# Side-chain changes in a nanobody against RimM

An aspartate on a loop, with a phenylalanine beside it and other acidic residues nearby, marked the site on this target: ribosome maturation factor RimM from *Campylobacter hominis*.

Target sequence: MLKDDMLEVALLGKTIGLKGAIKLHNRSDFPSQFKKGAKFYLTDGEILEILSFNKTNFVAVFKNYENIECAAKLTNKILYQSKEITKKTCKLGKDEFFYFEILGLEVFENEEKLGKVADIFEAGNFVFEIATDEKLIKKGFPKIFYLPYTDHFIDKISIEEGKIFSRFGFEILQNS

Starting nanobody: QLQLVETGGGLVKPGGSLRLSCVVSGFTFSFSYSAWVRQAPGKELEWVSSIDGRSGDIYYEDSVKGRFTISTDNAKNTLYLQMSSLKPEDTAVYYCARLPDRRYVISRYHWGQGTQVTVSS

Here is the predicted structure of the unmutated complex.
Amino acid sequence: MLKDDMLEVALLGKTIGLKGAIKLHNRSDFPSQFKKGAKFYLTDGEILEILSFNKTNFVAVFKNYENIECAAKLTNKILYQSKEITKKTCKLGKDEFFYFEILGLEVFENEEKLGKVADIFEAGNFVFEIATDEKLIKKGFPKIFYLPYTDHFIDKISIEEGKIFSRFGFEILQNS
Amino acid sequence: QLQLVETGGGLVKPGGSLRLSCVVSGFTFSFSYSAWVRQAPGKELEWVSSIDGRSGDIYYEDSVKGRFTISTDNAKNTLYLQMSSLKPEDTAVYYCARLPDRRYVISRYHWGQGTQVTVSS
């Protein structure tokens, strides 16, 4: 059963050999998390533990699945990891954020709230879809507008404050 | 940790050729967008060419069409700009900019430090 707080990290493929080796197709931004002792979830909540992992060809052996008969039961299953564990164990670079940390942040420009991040998509840049603040909607501004993630439009993102500080966002609203 | 390094610049006579490379260090990623951007002395940054990493679509600024070819080597995760029929107007620092194709990480473009191309007699 898929949980809302989970991320897909891999799709399990075909078995290789007789001793439980199975292909792991990476679906995460952090392939280094696939290592001996790492634990992941199946859709039913079962936890799988990696006993060995070959990072050159992305082949794993899982605890309790150490022969071809057992491992074949894992073919086509999806591995998940929690957002909480991902935040703790997977390092982000400078000016990188998890999408789920950006959703719902309040957008401010010159101490005025412009709205909240409702969605994120990619069109050349990553672009934040902003649900316009109710006070601005009542003044006749559009219900949504789009704020590109660039130095021109984004001054600062603070997860701690729950805020994005923008530039030229009012100009976007006026011309929408 | 993700670093882009441009190489292949230099001094070349008009009509000559150069091949620029943009090499990624430390990671194996695909990129959803890759571009070459240049800045001539005293001028603003000028977009030169780009590849959409998902569709494979390639775009060129009009003044370089037919003379420059952008390409990638996915096995080496390297971006190239093959420049031919070079003109003095092509003199600039050339930067690569790439956006990792990330599934749940939001990021900005990564930029290299640039490589100098000088086209002079």

All structures and effects on binding were computed, not measured, with each verdict reflecting how a structure prediction model rated the interface. Residues are numbered sequentially along each chain, not by an antibody scheme.

At the start, the binder's CDR3 loop met target Asp29 through Arg102, Arg103, Tyr104 and Val105, then continued across the site to Tyr109. Binder Ser32 in CDR1 and Arg54 in CDR2 reached target Glu122.

## 1. Position 54

Changing arginine 54 to glutamate left computed binding about the same. The salt bridge to target Glu122 disappeared, as did one between binder Arg108 and target Asp95. New packing around target Ser28, Asp29 and Pro31 may have compensated. The starting design remained the current lead.

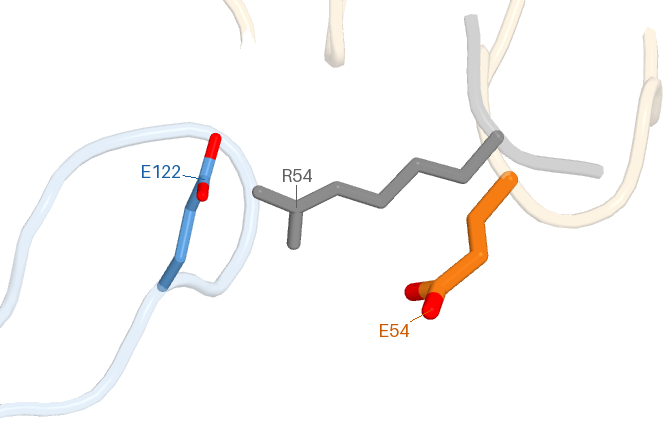
Arginine 54 to glutamate near target Glu122, with the old side chain gray, the new one orange and the target blue. Dashes in these pictures mark polar contacts in a single prediction; a bond that most other predictions lack is treated as absent in the text.

## 2. Positions 29, 102, 103 and 106

Phenylalanine 29 to tyrosine, arginine 102 to lysine, arginine 103 to aspartate and isoleucine 106 to tryptophan were together predicted to be very harmful. The binder could no longer be placed reliably. Aspartate could have been repelled by target Glu8, formerly paired with Arg103, and tryptophan may have crowded the hydrophobic patch occupied by Ile106, but neither was tested alone.

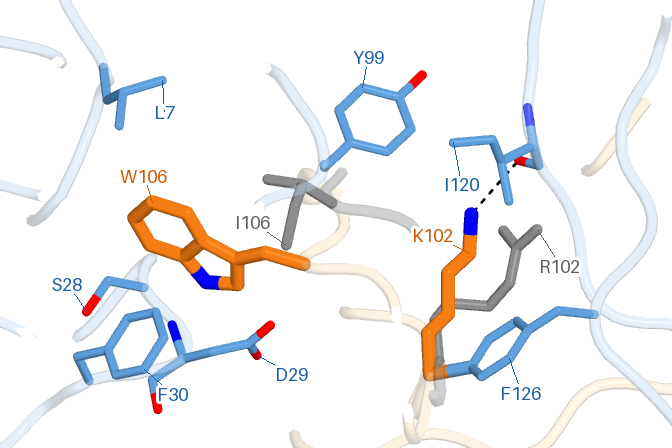
Isoleucine 106 to tryptophan and arginine 102 to lysine, with the old binder overlaid on the new pose near target Asp29, Tyr99 and Phe126.

## 3. Positions 32, 106, 107 and 109

With serine 32 to asparagine, isoleucine 106 to leucine, serine 107 to methionine and tyrosine 109 to serine, computed binding went down sharply. The original residues had touched target Glu122, Phe126, Glu96 and Gly124, among others. Without a trustworthy new pose, the loss could not be traced to any one change.

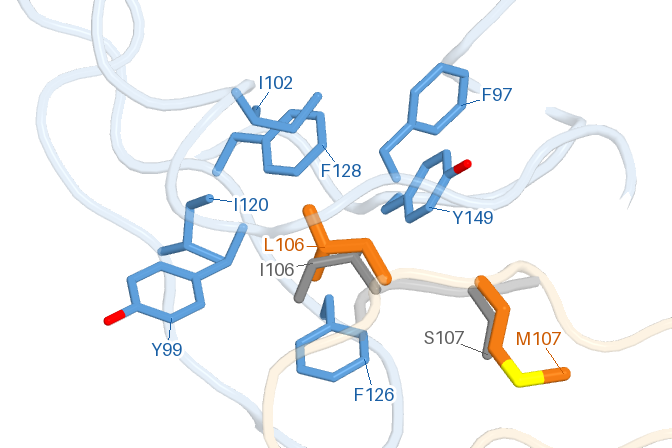
Isoleucine 106 to leucine and serine 107 to methionine near target Phe97, Tyr99, Phe126 and Tyr149.

## 4. Positions 57 and 108

Aspartate 57 to arginine with arginine 108 to lysine was predicted to strengthen binding, and this variant became the current lead. Binder Lys108 kept the salt bridges to target Asp95 and Asp151 and still lay against Tyr149, though it no longer packed against Asp151. Its smaller charged tip may have fitted better between the acids. Position 57 had no stable contact before or after, but its charge reversal could also have suited this acidic site.

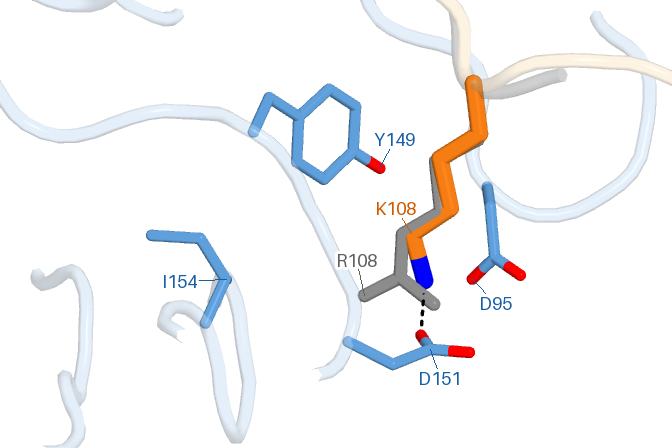
Arginine 108 to lysine among target Asp95, Tyr149 and Asp151.

## 5. Position 109

Tyrosine 109 to leucine raised computed binding greatly and was carried forward. Tyrosine had rested against target Gly124 and Asn125 and hydrogen-bonded to the Gly124 backbone, whereas leucine kept only the packing with Asn125. A smaller nonpolar side chain perhaps sat more easily against this loop, though the contacts alone did not explain so large a gain.

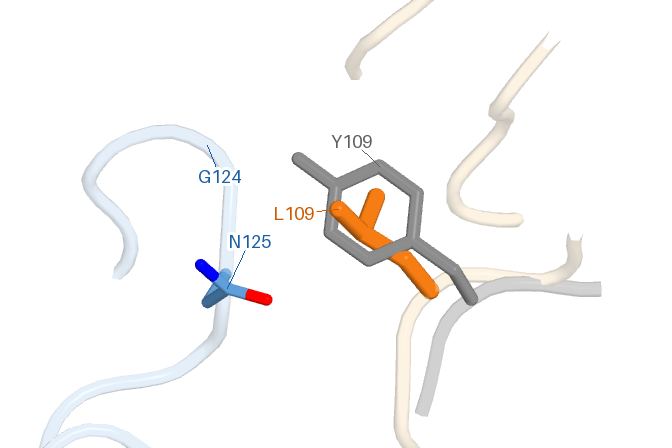
Tyrosine 109 to leucine beside target Gly124 and Asn125.

## 6. Positions 28, 53, 101 and 105

The variant combining threonine 28 to aspartate, glycine 53 to proline, aspartate 101 to arginine and valine 105 to alanine was inferior to the current lead by the score. Valine had nestled against target Asp29, Phe30, Leu92, Glu96 and Phe98, while alanine only grazed its neighbors. Salt bridges from binder Arg54 to target Glu122 and from binder Arg102 to target Asp29 also vanished. The other changed positions had little or no contact, making alanine the likeliest suspect.

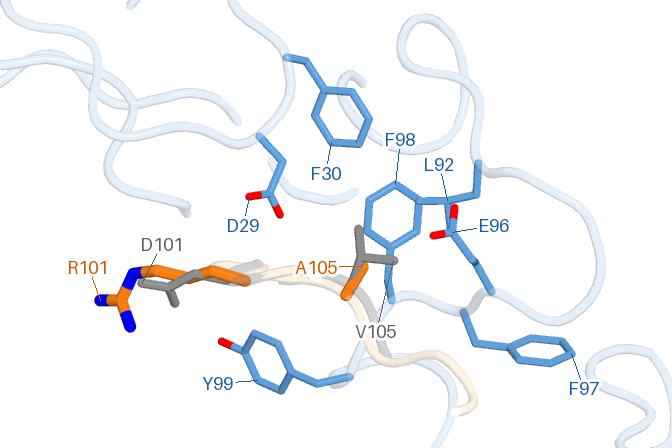
Valine 105 to alanine and aspartate 101 to arginine, with target Asp29, Phe30 and Leu92.

## 7. Positions 52, 53, 100 and 101

Aspartate 52 to asparagine, glycine 53 to glutamate, proline 100 to glutamate and aspartate 101 to arginine were jointly predicted to be slightly helpful, and all entered the current lead. The contacts offered no clear reason. Positions 52 and 53 made no lasting contact, and binder Glu100 came near the like-charged target Glu96. Removing binder Asp101, which had brushed target Asp29, may have eased some repulsion.

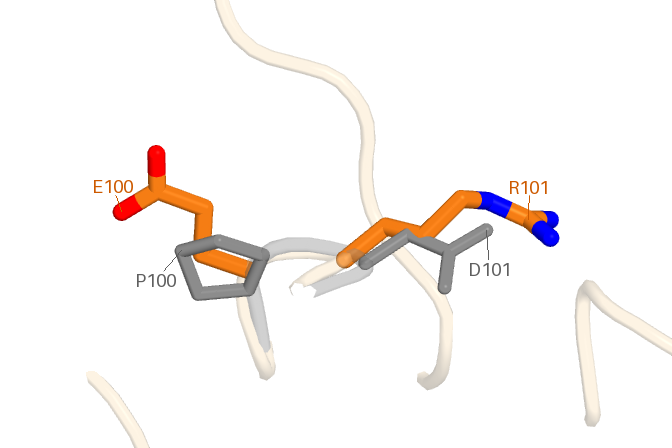
Aspartate 101 to arginine and proline 100 to glutamate, with no target residue near enough to draw.

## 8. Position 105

Valine 105 to glutamine was predicted to weaken binding. Glutamine hydrogen-bonded to target Asp29 and still touched Phe30 and Leu92. However, the position lost its backbone hydrogen bond to Asp29 and its packing against Asp29 and Glu96, and binder Arg102 lost its salt bridge to Asp29. The longer, polar side chain probably disturbed more than its new bond repaid.

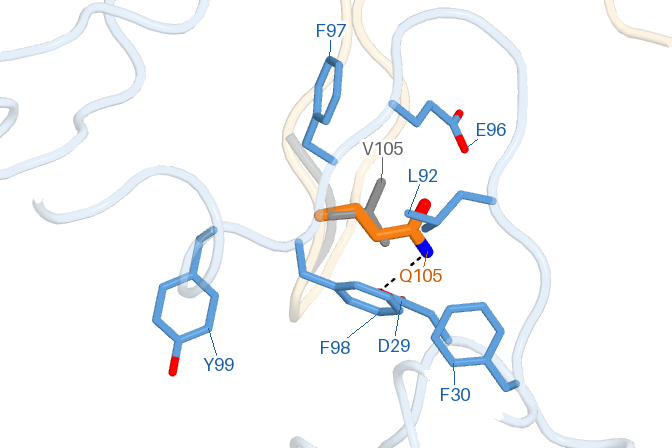
Valine 105 to glutamine among target Asp29, Phe30, Leu92 and Glu96.

## 9. Positions 33 and 109

After tyrosine 33 to threonine and leucine 109 to asparagine, computed binding went down. Position 33 still touched target Gly124, and Asn109 restored the hydrogen bond to that residue's backbone while staying against Asn125. Both tyrosine and asparagine at 109 had now made this bond in designs inferior to their leucine counterparts. Nonpolar fit may have mattered more, although threonine could have shared the blame here.

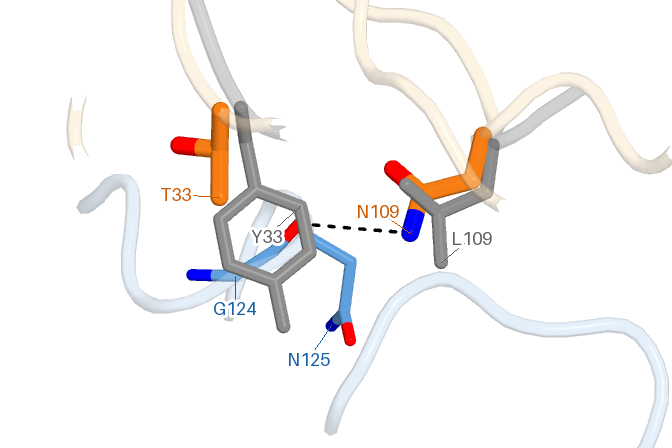
Leucine 109 to asparagine and tyrosine 33 to threonine beside target Gly124 and Asn125.

## 10. Positions 104 and 105

Pairing tyrosine 104 to phenylalanine with valine 105 to serine was predicted to be slightly harmful. Phenylalanine kept broad ring packing but, lacking the hydroxyl, lost the hydrogen bonds to the backbones of target Glu8 and Arg27. Serine gave up valine's packing and added a hydrogen bond to target Asp29. That bond, and new contacts from binder Ile106 to target Phe97 and Ile102, may have softened the loss.

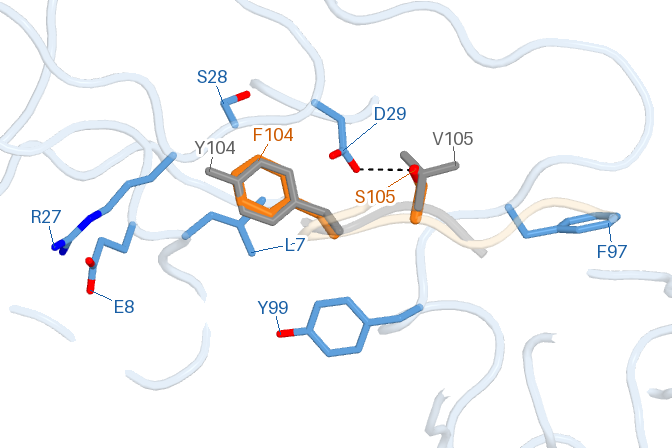
Tyrosine 104 to phenylalanine and valine 105 to serine near target Glu8, Arg27, Asp29 and Tyr99.

## 11. Position 101

Arginine 101 to glutamate was predicted to be harmless but no improvement, so the current lead kept arginine. Arginine had made no stable contact, and glutamate only skimmed target Asp29. Tolerance of a full charge reversal suggested that this side chain contributed little.

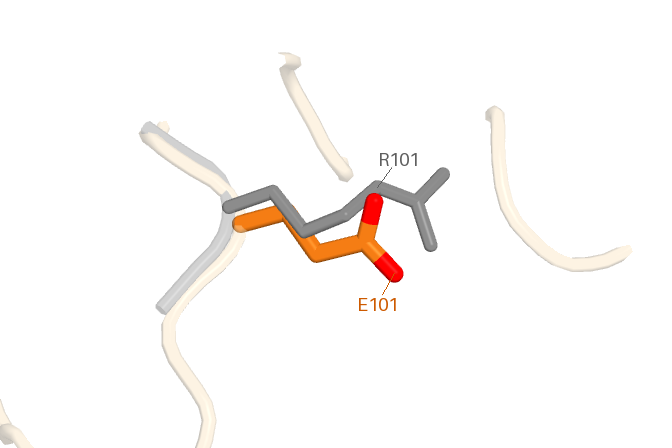
Arginine 101 to glutamate, with no target residue within drawing distance.

## 12. Positions 104, 105, 107 and 108

Tyrosine 104 to valine, valine 105 to arginine, serine 107 to valine and lysine 108 to arginine gave a variant far inferior by the score. Its pose was too uncertain to read. Plausibly, valine could not replace the ring that had spanned target Leu7, Phe30 and Tyr99, while arginine at 105 was too large for the space beside target Leu92.

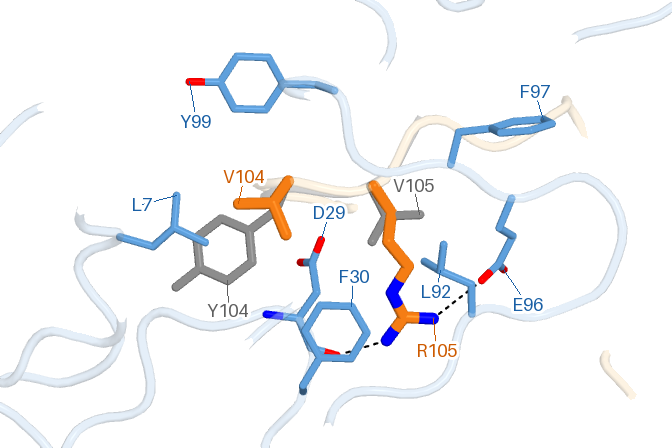
Tyrosine 104 to valine and valine 105 to arginine, with target Leu7, Phe30, Leu92 and Tyr99.

## 13. Position 105

On its own, valine 105 to alanine lowered computed binding. The backbone hydrogen bond to target Asp29 survived, but packing against Asp29, Phe30, Leu92 and Glu96 was lost. Isolating the change supported the suspicion from variant 6: valine's branched side chain apparently filled a space that alanine left empty.

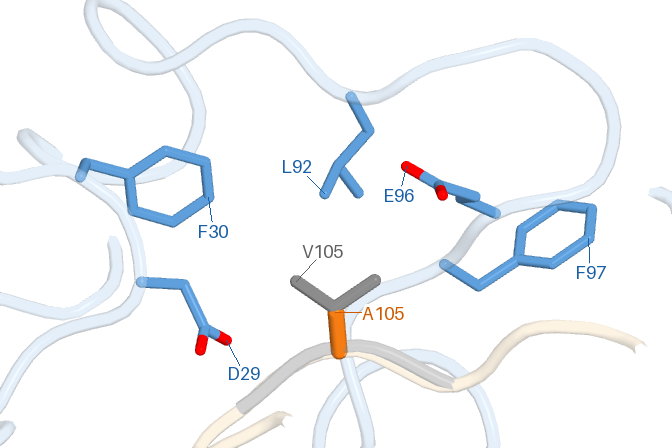
Valine 105 to alanine facing target Asp29, Phe30, Leu92 and Glu96.

## 14. Position 108

Changing lysine 108 to tryptophan was predicted to weaken binding greatly. The ring lay against target Asp95, Tyr149, Thr150 and Asp151 and hydrogen-bonded to Asp95, but the salt bridges were gone. Binder Ile106 also lost touch with target Phe128. Broader packing seemed a poor substitute for a positive charge between aspartates.

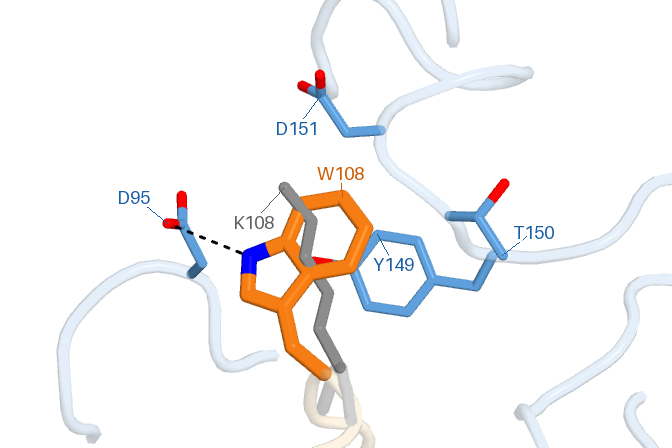
Lysine 108 to tryptophan among target Asp95, Tyr149, Thr150 and Asp151.

## 15. Positions 53, 55, 100 and 108

With glutamate 53 to leucine, serine 55 to asparagine, glutamate 100 to leucine and lysine 108 to arginine, computed binding slipped slightly. Binder Leu100 removed the like-charge pairing with target Glu96, and positions 53 and 55 still had no stable contact. Binder Arg108 bridged to target Asp151 but no longer to Asp95. This fitted a modest preference for lysine, though no variant isolated that swap.

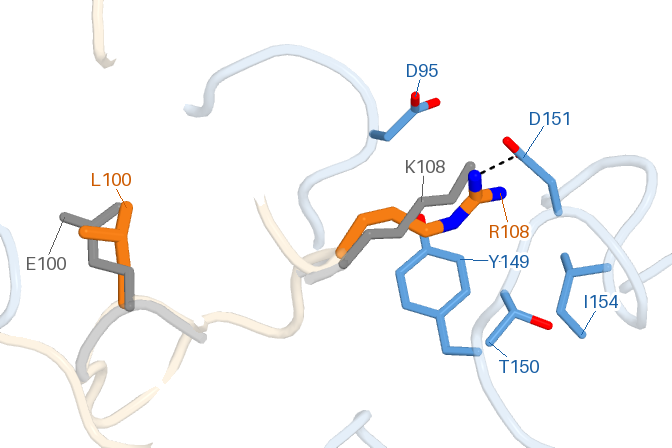
Lysine 108 to arginine and glutamate 100 to leucine, with target Asp95, Tyr149 and Asp151.

## The final design and what the target favored

Variant 7 was the best overall, far superior to the start by the score. It carried Arg57 and Lys108 from variant 4, Leu109 from variant 5, and its own Asn52, Glu53, Glu100 and Arg101.

Final nanobody: QLQLVETGGGLVKPGGSLRLSCVVSGFTFSFSYSAWVRQAPGKELEWVSSINERSGRIYYEDSVKGRFTISTDNAKNTLYLQMSSLKPEDTAVYYCARLERRRYVISKLHWGQGTQVTVSS

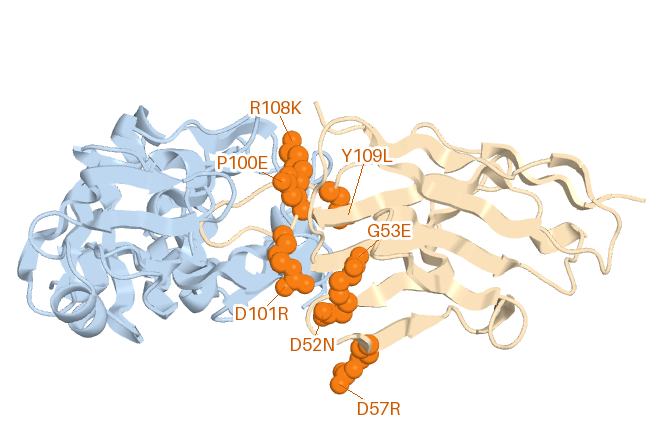
The final complex, with the target pale blue, the binder pale orange and side chains that differ from the start as orange spheres.

The predictions favored an interface carried by CDR3. Binder Arg102 paired with target Asp29 and Glu96, while the backbone of binder residues 103 to 105 hydrogen-bonded to Asp29. Binder Tyr104 supplied an aromatic ring and a hydroxyl, and Ile106 lay against the hydrophobic patch around target Ile120 and Phe126, although both were changed only alongside other residues.

The clearest preferences were for compact, branched valine at 105, a positive charge at 108, probably best as lysine, and nonpolar leucine at 109. Positions 54 and 101 tolerated charge reversal. The predictions argued against shrinking Val105 or making it polar, placing a bulky neutral ring at 108, or replacing several of CDR3's contact residues at once.